The surface this nanobody covers on its target, a DUF1381 domain-containing protein, is made mostly of loops, with a few strand residues alongside. It mixes aromatic and aliphatic side chains with charges of both signs.

Target sequence: MKKYYVTMTDTYLGGWGESEGKVNKVIFECDSYEEAEVVADNAKNRDEMKYVNIVSNKPSYKESKYFVQVKTKETPGVLRSWYKPGFFAEQVA

Starting nanobody: EVQLVESGGGVVQPGRSLRLSCAASGFTVRDYSMHWVRQAPGKGLEWIGNIFRNGKTNYNPSLKSLVTISRDDSTNTLYLQMNSLRAEDTAIYYCARESRYDYELDYWGKGTLVTVSS

All structures and binding outcomes here come from computation, not measurement. Residues are numbered sequentially along each chain, not by an antibody scheme.

At the start, the binder's CDR2 lies against target Arg46 to Glu48 and Phe87 to Gln91, while CDR3 reaches target Asp10, Trp16, Arg46 and Leu79. Each candidate edits the baseline, the best binder so far, and its edits carry forward only if it becomes the new baseline.

## Two CDR3 charges

What does Glu98→Trp + Arg100→Ile do? It is predicted to bind worse. Binder Glu98 forms a salt bridge with target Arg46, whereas binder Arg100 only grazes the surface. Losing the bridge is a plausible cause, but the candidate has no reliable pose to check.

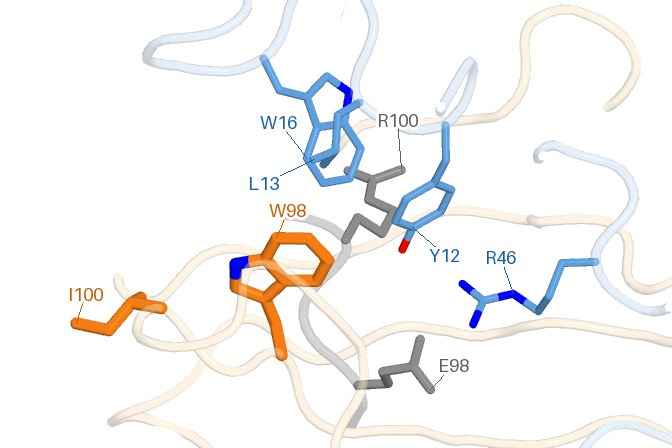
Glu98→Trp + Arg100→Ile near target Trp16 and Arg46, with old side chains gray, new ones orange and target residues blue. Only one of the repeated predictions is pictured each time, with dashes for its possible hydrogen bonds; the text counts only contacts that most of the models share.

## Three hydrophobic replacements

How does Asn50→Val + Glu98→Trp + Tyr101→Leu fare? The result is a predicted loss, with an uncertain pose. In the baseline, binder Asn50 touches target Phe88, and binder Tyr101 rests against target Trp16 and Phe67. That aromatic ring and the Glu98 charge disappear together, so either could matter.

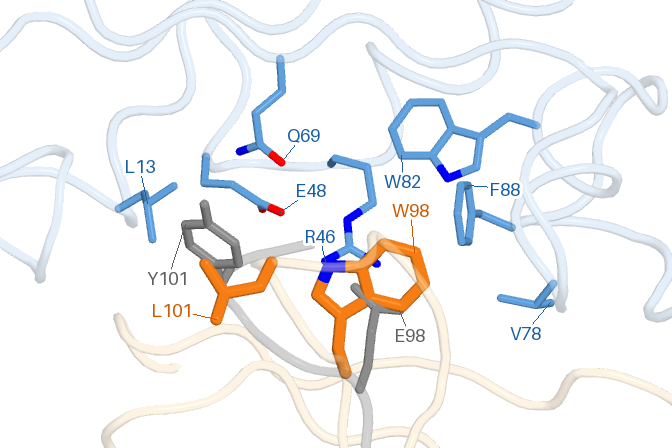
Tyr101→Leu and Glu98→Trp, with target Arg46, Gln69 and Trp82.

## Along CDR2

Does Phe52→Leu + Thr57→Tyr + Asn58→Ala make a difference? Predicted binding is about the same. Binder positions 52 and 58 trade target Arg46, Phe87 and Phe88 for Ala89 and Gln91, and position 57's backbone hydrogen bond moves from target Gln91 to Val92. The new contacts may offset the old.

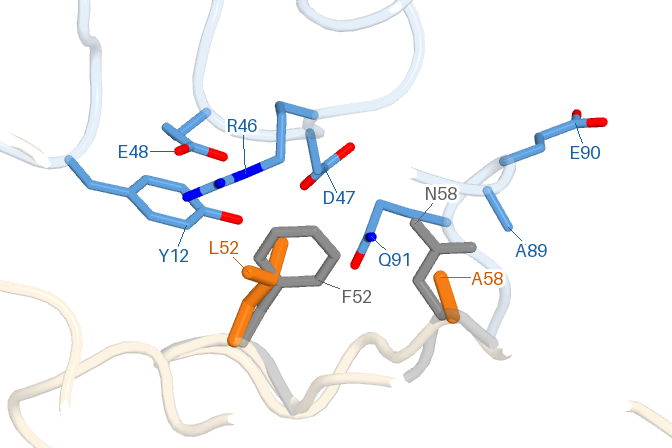
Asn58→Ala and Phe52→Leu near target Ala89 and Gln91, with the old binder overlaid on the new pose.

## Positions 98 and 102

What about Glu98→Trp + Asp102→Thr? This pair is predicted to bind worse and cannot be placed with confidence. Binder Asp102 hardly meets the target, so suspicion again falls on the missing bridge to target Arg46.

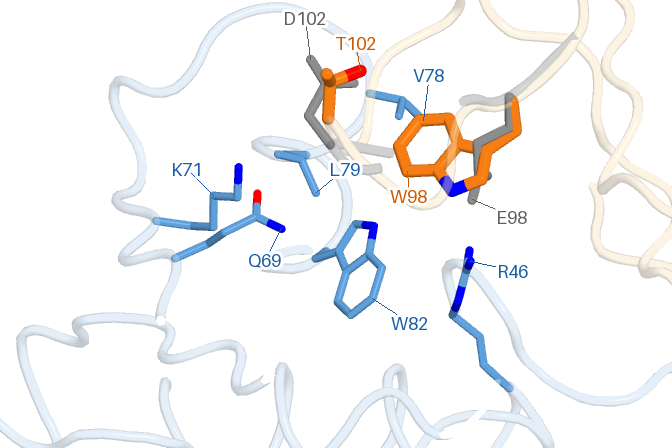
Asp102→Thr and Glu98→Trp on the baseline pose, near target Arg46 and Lys71.

## A proline in CDR3

What follows from Asp31→His + Arg100→Tyr + Tyr103→Pro? A predicted loss follows, without a dependable structure. Binder Asp31 has no steady contact, but Tyr103 hydrogen-bonds to target Asp10 and nestles against target Val26, Met49 and Leu79. Proline lacks that reach and restricts the backbone, which may explain the result.

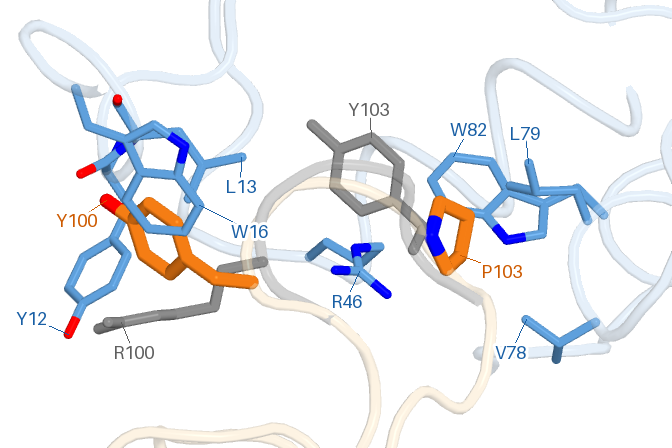
Tyr103→Pro and Arg100→Tyr on the baseline pose, near target Trp16 and Leu79.

## Lysine and glutamate

Does Arg53→Lys + Thr57→Glu shift things? The prediction is essentially level. Lysine could preserve binder Arg53's salt bridge to target Glu48, and position 57's backbone bond to target Gln91 need not depend on threonine. The pose is too uncertain to confirm either idea.

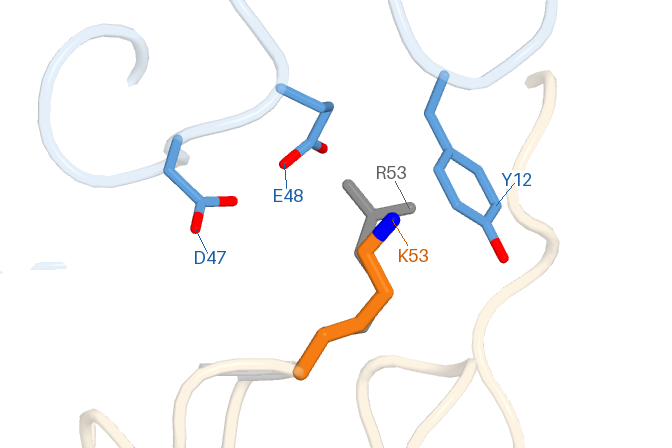
Arg53→Lys on the baseline pose, beside target Tyr12, Asp47 and Glu48.

## Acids in CDR2

How does the target receive Phe52→Asp + Lys56→Glu + Asp102→Leu? The candidate is predicted to bind worse. It removes a ring lying against target Arg46 and Phe88 and reverses the charge paired with target Glu90. Repulsion is possible, though no trustworthy pose emerges.

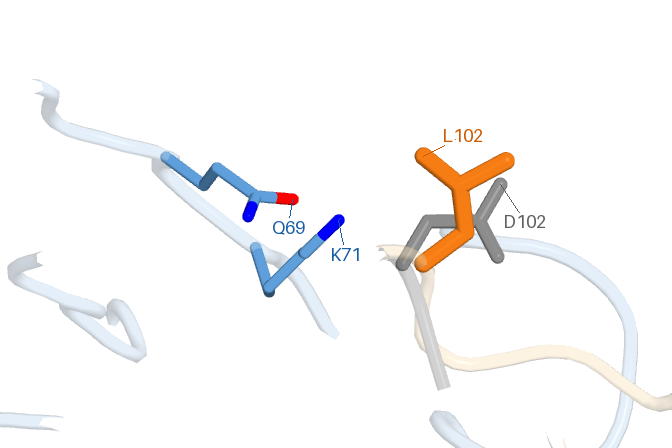
Asp102→Leu on the baseline pose, beside target Gln69 and Lys71.

## Shorter polar side chains

What comes of Glu98→Asp + Tyr101→Asn? It brings a predicted loss and an unresolved pose. Aspartate keeps the charge but may fall short of target Arg46, while asparagine offers target Trp16 and Phe67 much less surface than tyrosine.

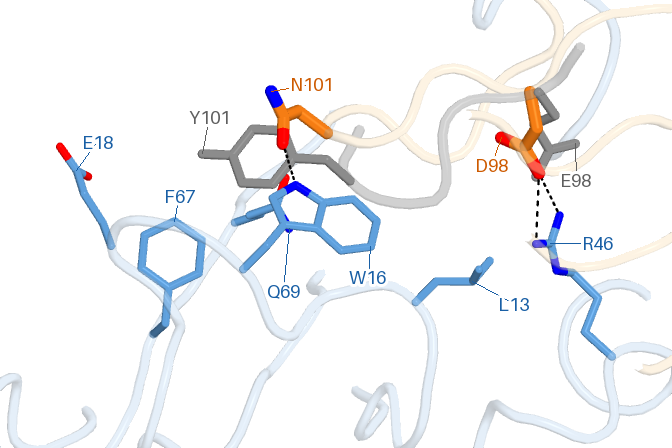
Tyr101→Asn and Glu98→Asp, with target Trp16, Arg46 and Phe67.

## Two branched side chains

Where does Ser33→Ile + Asn58→Thr lead? It gives a large predicted gain and becomes the baseline. Binder Ser33 has no steady partner, whereas Ile33 presses against target Tyr12 and makes a backbone hydrogen bond to it. Binder Thr58 keeps contact with target Phe88 but lets go of Phe87.

The pose shifts too, bringing binder framework residues Val37 and Leu45 onto target Leu79. Burying these hydrophobic surfaces probably helps, though neither edit can claim the credit alone.

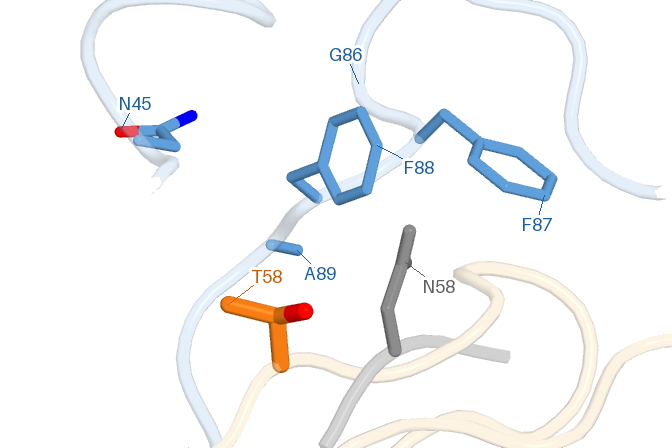
Asn58→Thr, with target Phe87, Phe88 and Ala89.

## One edit in each CDR

What happens with His35→Asp + Arg53→Asn + Leu105→Tyr? It is predicted to bind far worse. Binder Asn53 still touches target Tyr12 but loses the salt bridge to target Glu48. Binder position 105 moves from target Leu79 to Val78, and both framework contacts with Leu79 vanish. Any of these could contribute.

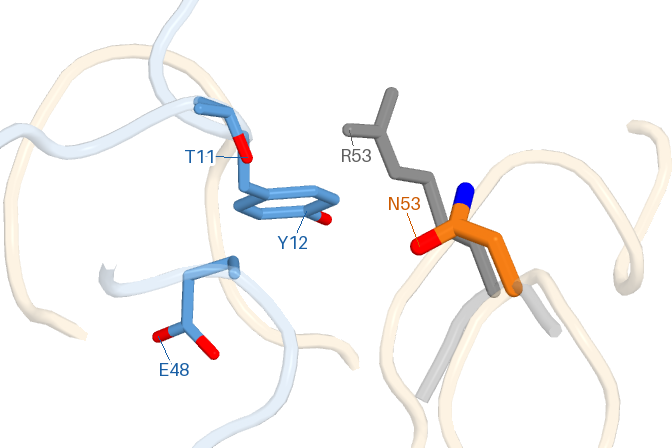
Arg53→Asn, with target Thr11, Tyr12 and Glu48.

## Aromatics at 99 and 100

How does Ser99→Trp + Arg100→Phe compare? The predicted loss is large, and the placement is unreliable. In this baseline, binder Arg100 lies against target Tyr12 and hydrogen-bonds to the target backbone at Tyr12 and Gly14. Phenylalanine's side chain cannot donate such a bond, and tryptophan may crowd the loop.

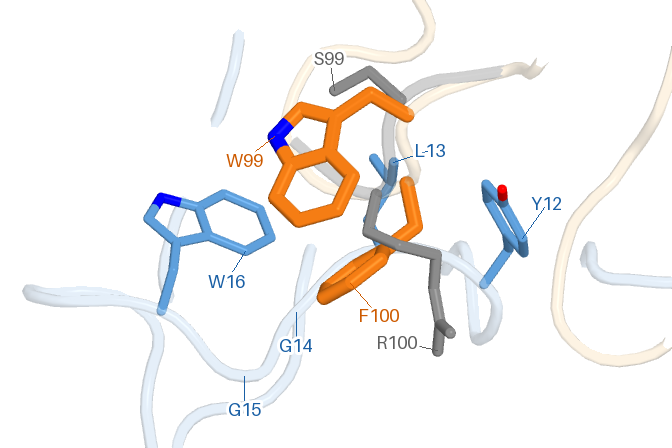
Arg100→Phe and Ser99→Trp on the baseline pose, along target Tyr12 to Trp16.

## Positions 50 and 52

Does Asn50→Asp + Phe52→His tip the balance? Predicted binding holds steady. Binder Asp50 gains a salt bridge to target Arg80, and binder His52 hydrogen-bonds to target Glu48, which loses its bridge to binder Arg53. It looks like an even exchange.

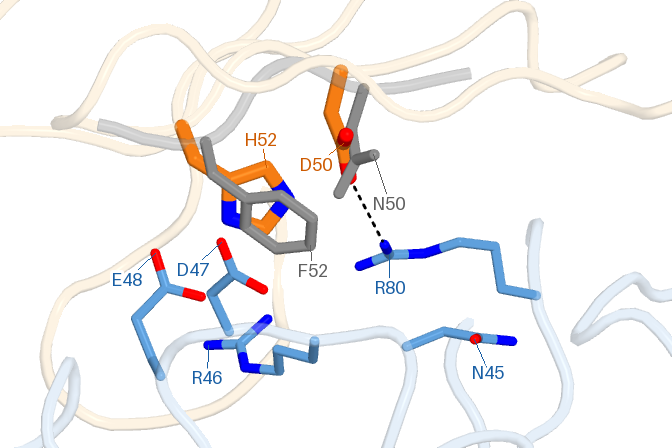
Phe52→His and Asn50→Asp, with target Glu48 and Arg80.

## Positions 57, 59 and 98

What is the effect of Thr57→Arg + Tyr59→Phe + Glu98→Trp? The candidate is predicted to bind far worse, with no credible pose. Binder Glu98 now bridges target Arg46 and Arg80 and touches Tyr12, while binder Tyr59 hydrogen-bonds to target Gln91. Removing the acid and the hydroxyl likely undermines these polar links.

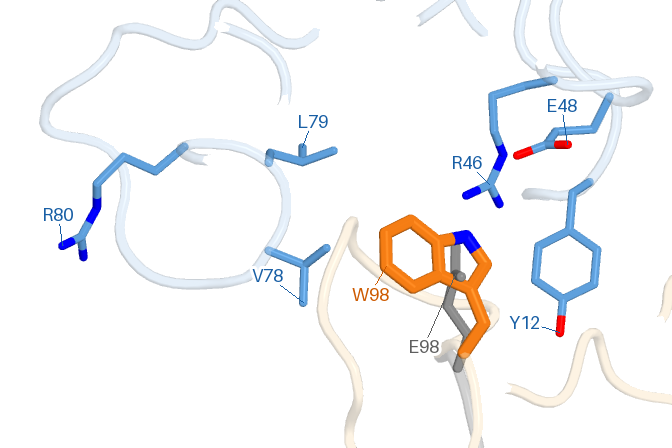
Glu98→Trp among target Tyr12, Arg46 and Arg80.

## CDR1 and the CDR3 tip

And Ile33→Leu + Tyr101→Arg + Asp102→Asn? This is predicted to bind better and becomes the baseline. Binder Leu33 keeps its hold on target Tyr12, binder Arg101 retains target Trp16 and the backbone bond to Gln69, and binder Asn102 remains peripheral. The contacts do not explain the gain.

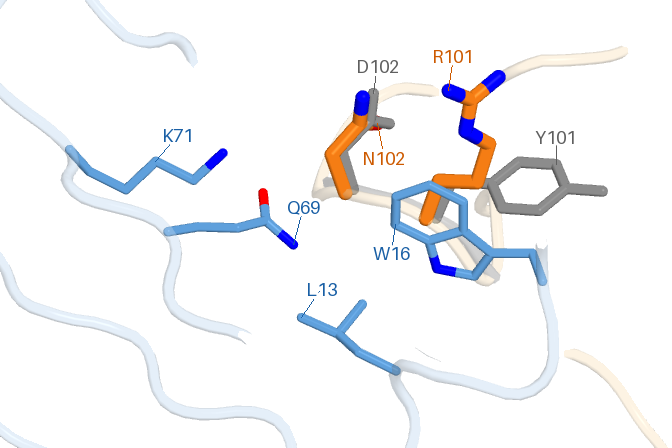
Tyr101→Arg and Asp102→Asn, with target Trp16, Gln69 and Lys71.

## Positions 54 and 103

What does Asn54→Gln + Tyr103→Leu change? Predicted binding hardly moves. Hydrogen bonds to target Asp47 and Asp10 go, but binder Leu103 still sits against target Val26, Phe28 and Lys71. New contacts, including a backbone bond from binder Asn102 to target Lys71, may compensate.

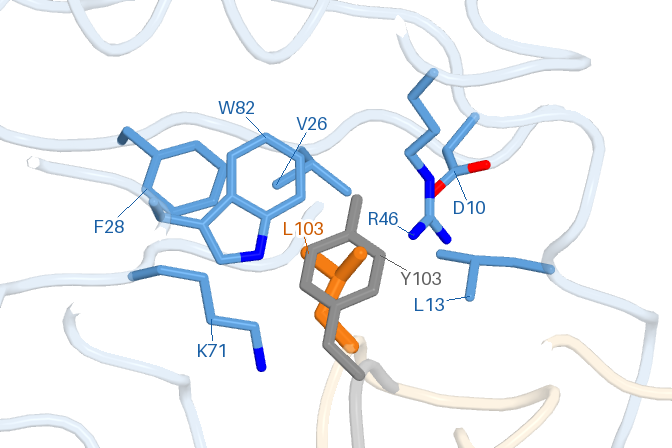
Tyr103→Leu among target Asp10, Val26, Phe28 and Lys71.

## A CDR1 pair

How does Leu33→Met + His35→Phe turn out? It is a large predicted loss. Binder Met33 leaves target Tyr12 for Arg46 and Phe88. Binder Phe35 keeps target Val78 and adds Phe87, but the framework separates from target Leu79. The new contacts seem poor substitutes.

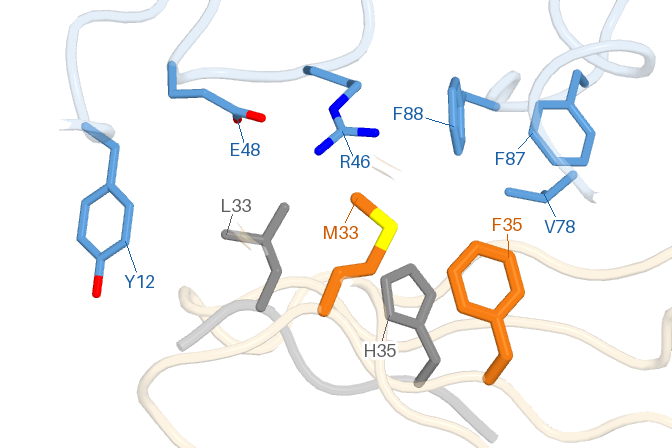
Leu33→Met + His35→Phe, with target Tyr12, Val78 and Phe88.

## Glycine and tyrosine

What does Asn54→Gly + Ser99→Tyr bring? It is predicted to bind far worse, in a different pose where neither new residue has a steady partner. The bond to target Asp47 is lost, but the Gln54 candidate tolerates that, so glycine's flexibility or bulk at 99 seems the likelier cause.

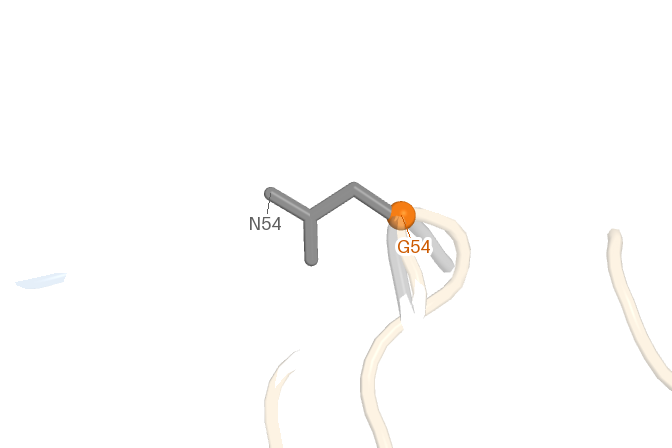
Asn54→Gly, with the old binder overlaid on the new pose.

## Two arginines and a phenylalanine

Where does Phe52→Leu + Arg53→Phe + Arg100→Ser land? The outcome is a large predicted loss. Binder Leu52 and Phe53 both touch target Tyr12, but the bridge to target Glu48 goes, as do binder Arg100's bonds to target Tyr12, Gly14 and Trp16. The shifted pose also puts binder Glu98 near target Glu48, where the acids probably repel.

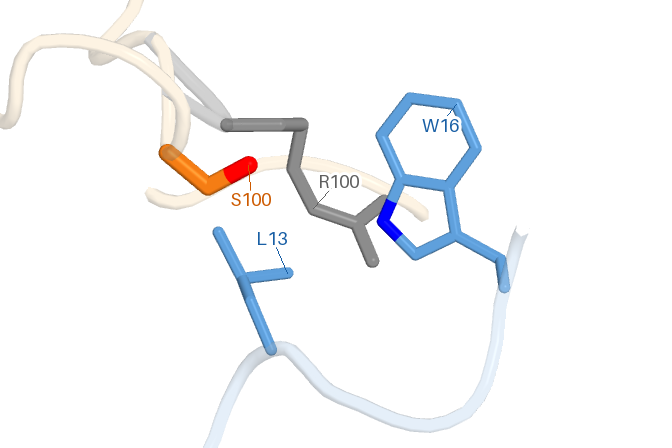
Arg100→Ser near target Leu13 and Trp16, with the old binder overlaid on the new pose.

## What this target wants

The best design carries Ser33→Leu + Asn58→Thr + Tyr101→Arg + Asp102→Asn. It is predicted to bind far better than the start, with a confidently modelled interface.

Its sequence: EVQLVESGGGVVQPGRSLRLSCAASGFTVRDYLMHWVRQAPGKGLEWIGNIFRNGKTTYNPSLKSLVTISRDDSTNTLYLQMNSLRAEDTAIYYCARESRRNYELDYWGKGTLVTVSS

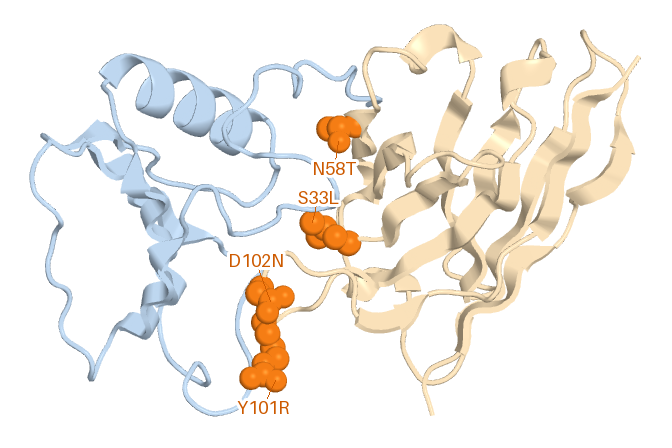
The final complex, with the target pale blue, the binder pale orange and side chains that differ from the start as orange spheres.

The predictions favor a binder that surrounds target Tyr12, using leucine or isoleucine at 33 together with Arg53, Glu98 and Arg100. Binder Glu98 and Arg53 also supply opposite charges for target Arg46 and Glu48, and binder Arg100 hydrogen-bonds along the target loop. On the hydrophobic side, binder Val37 and Leu45 cover target Leu79, while binder His35 and Leu105 meet target Val78.

There is some latitude elsewhere. Tyrosine or arginine at binder position 101 can lie against target Trp16, tyrosine or leucine at 103 can cover target Val26 and Phe28, and several CDR2 combinations leave predicted binding level.

The predictions disfavor replacing binder Glu98 or Arg100, removing the positive charge at 53, putting a large aromatic at 99 or proline at 103, and pairing Met33 with Phe35. Because every candidate combines edits, these preferences are inferred from patterns, not isolated one position at a time.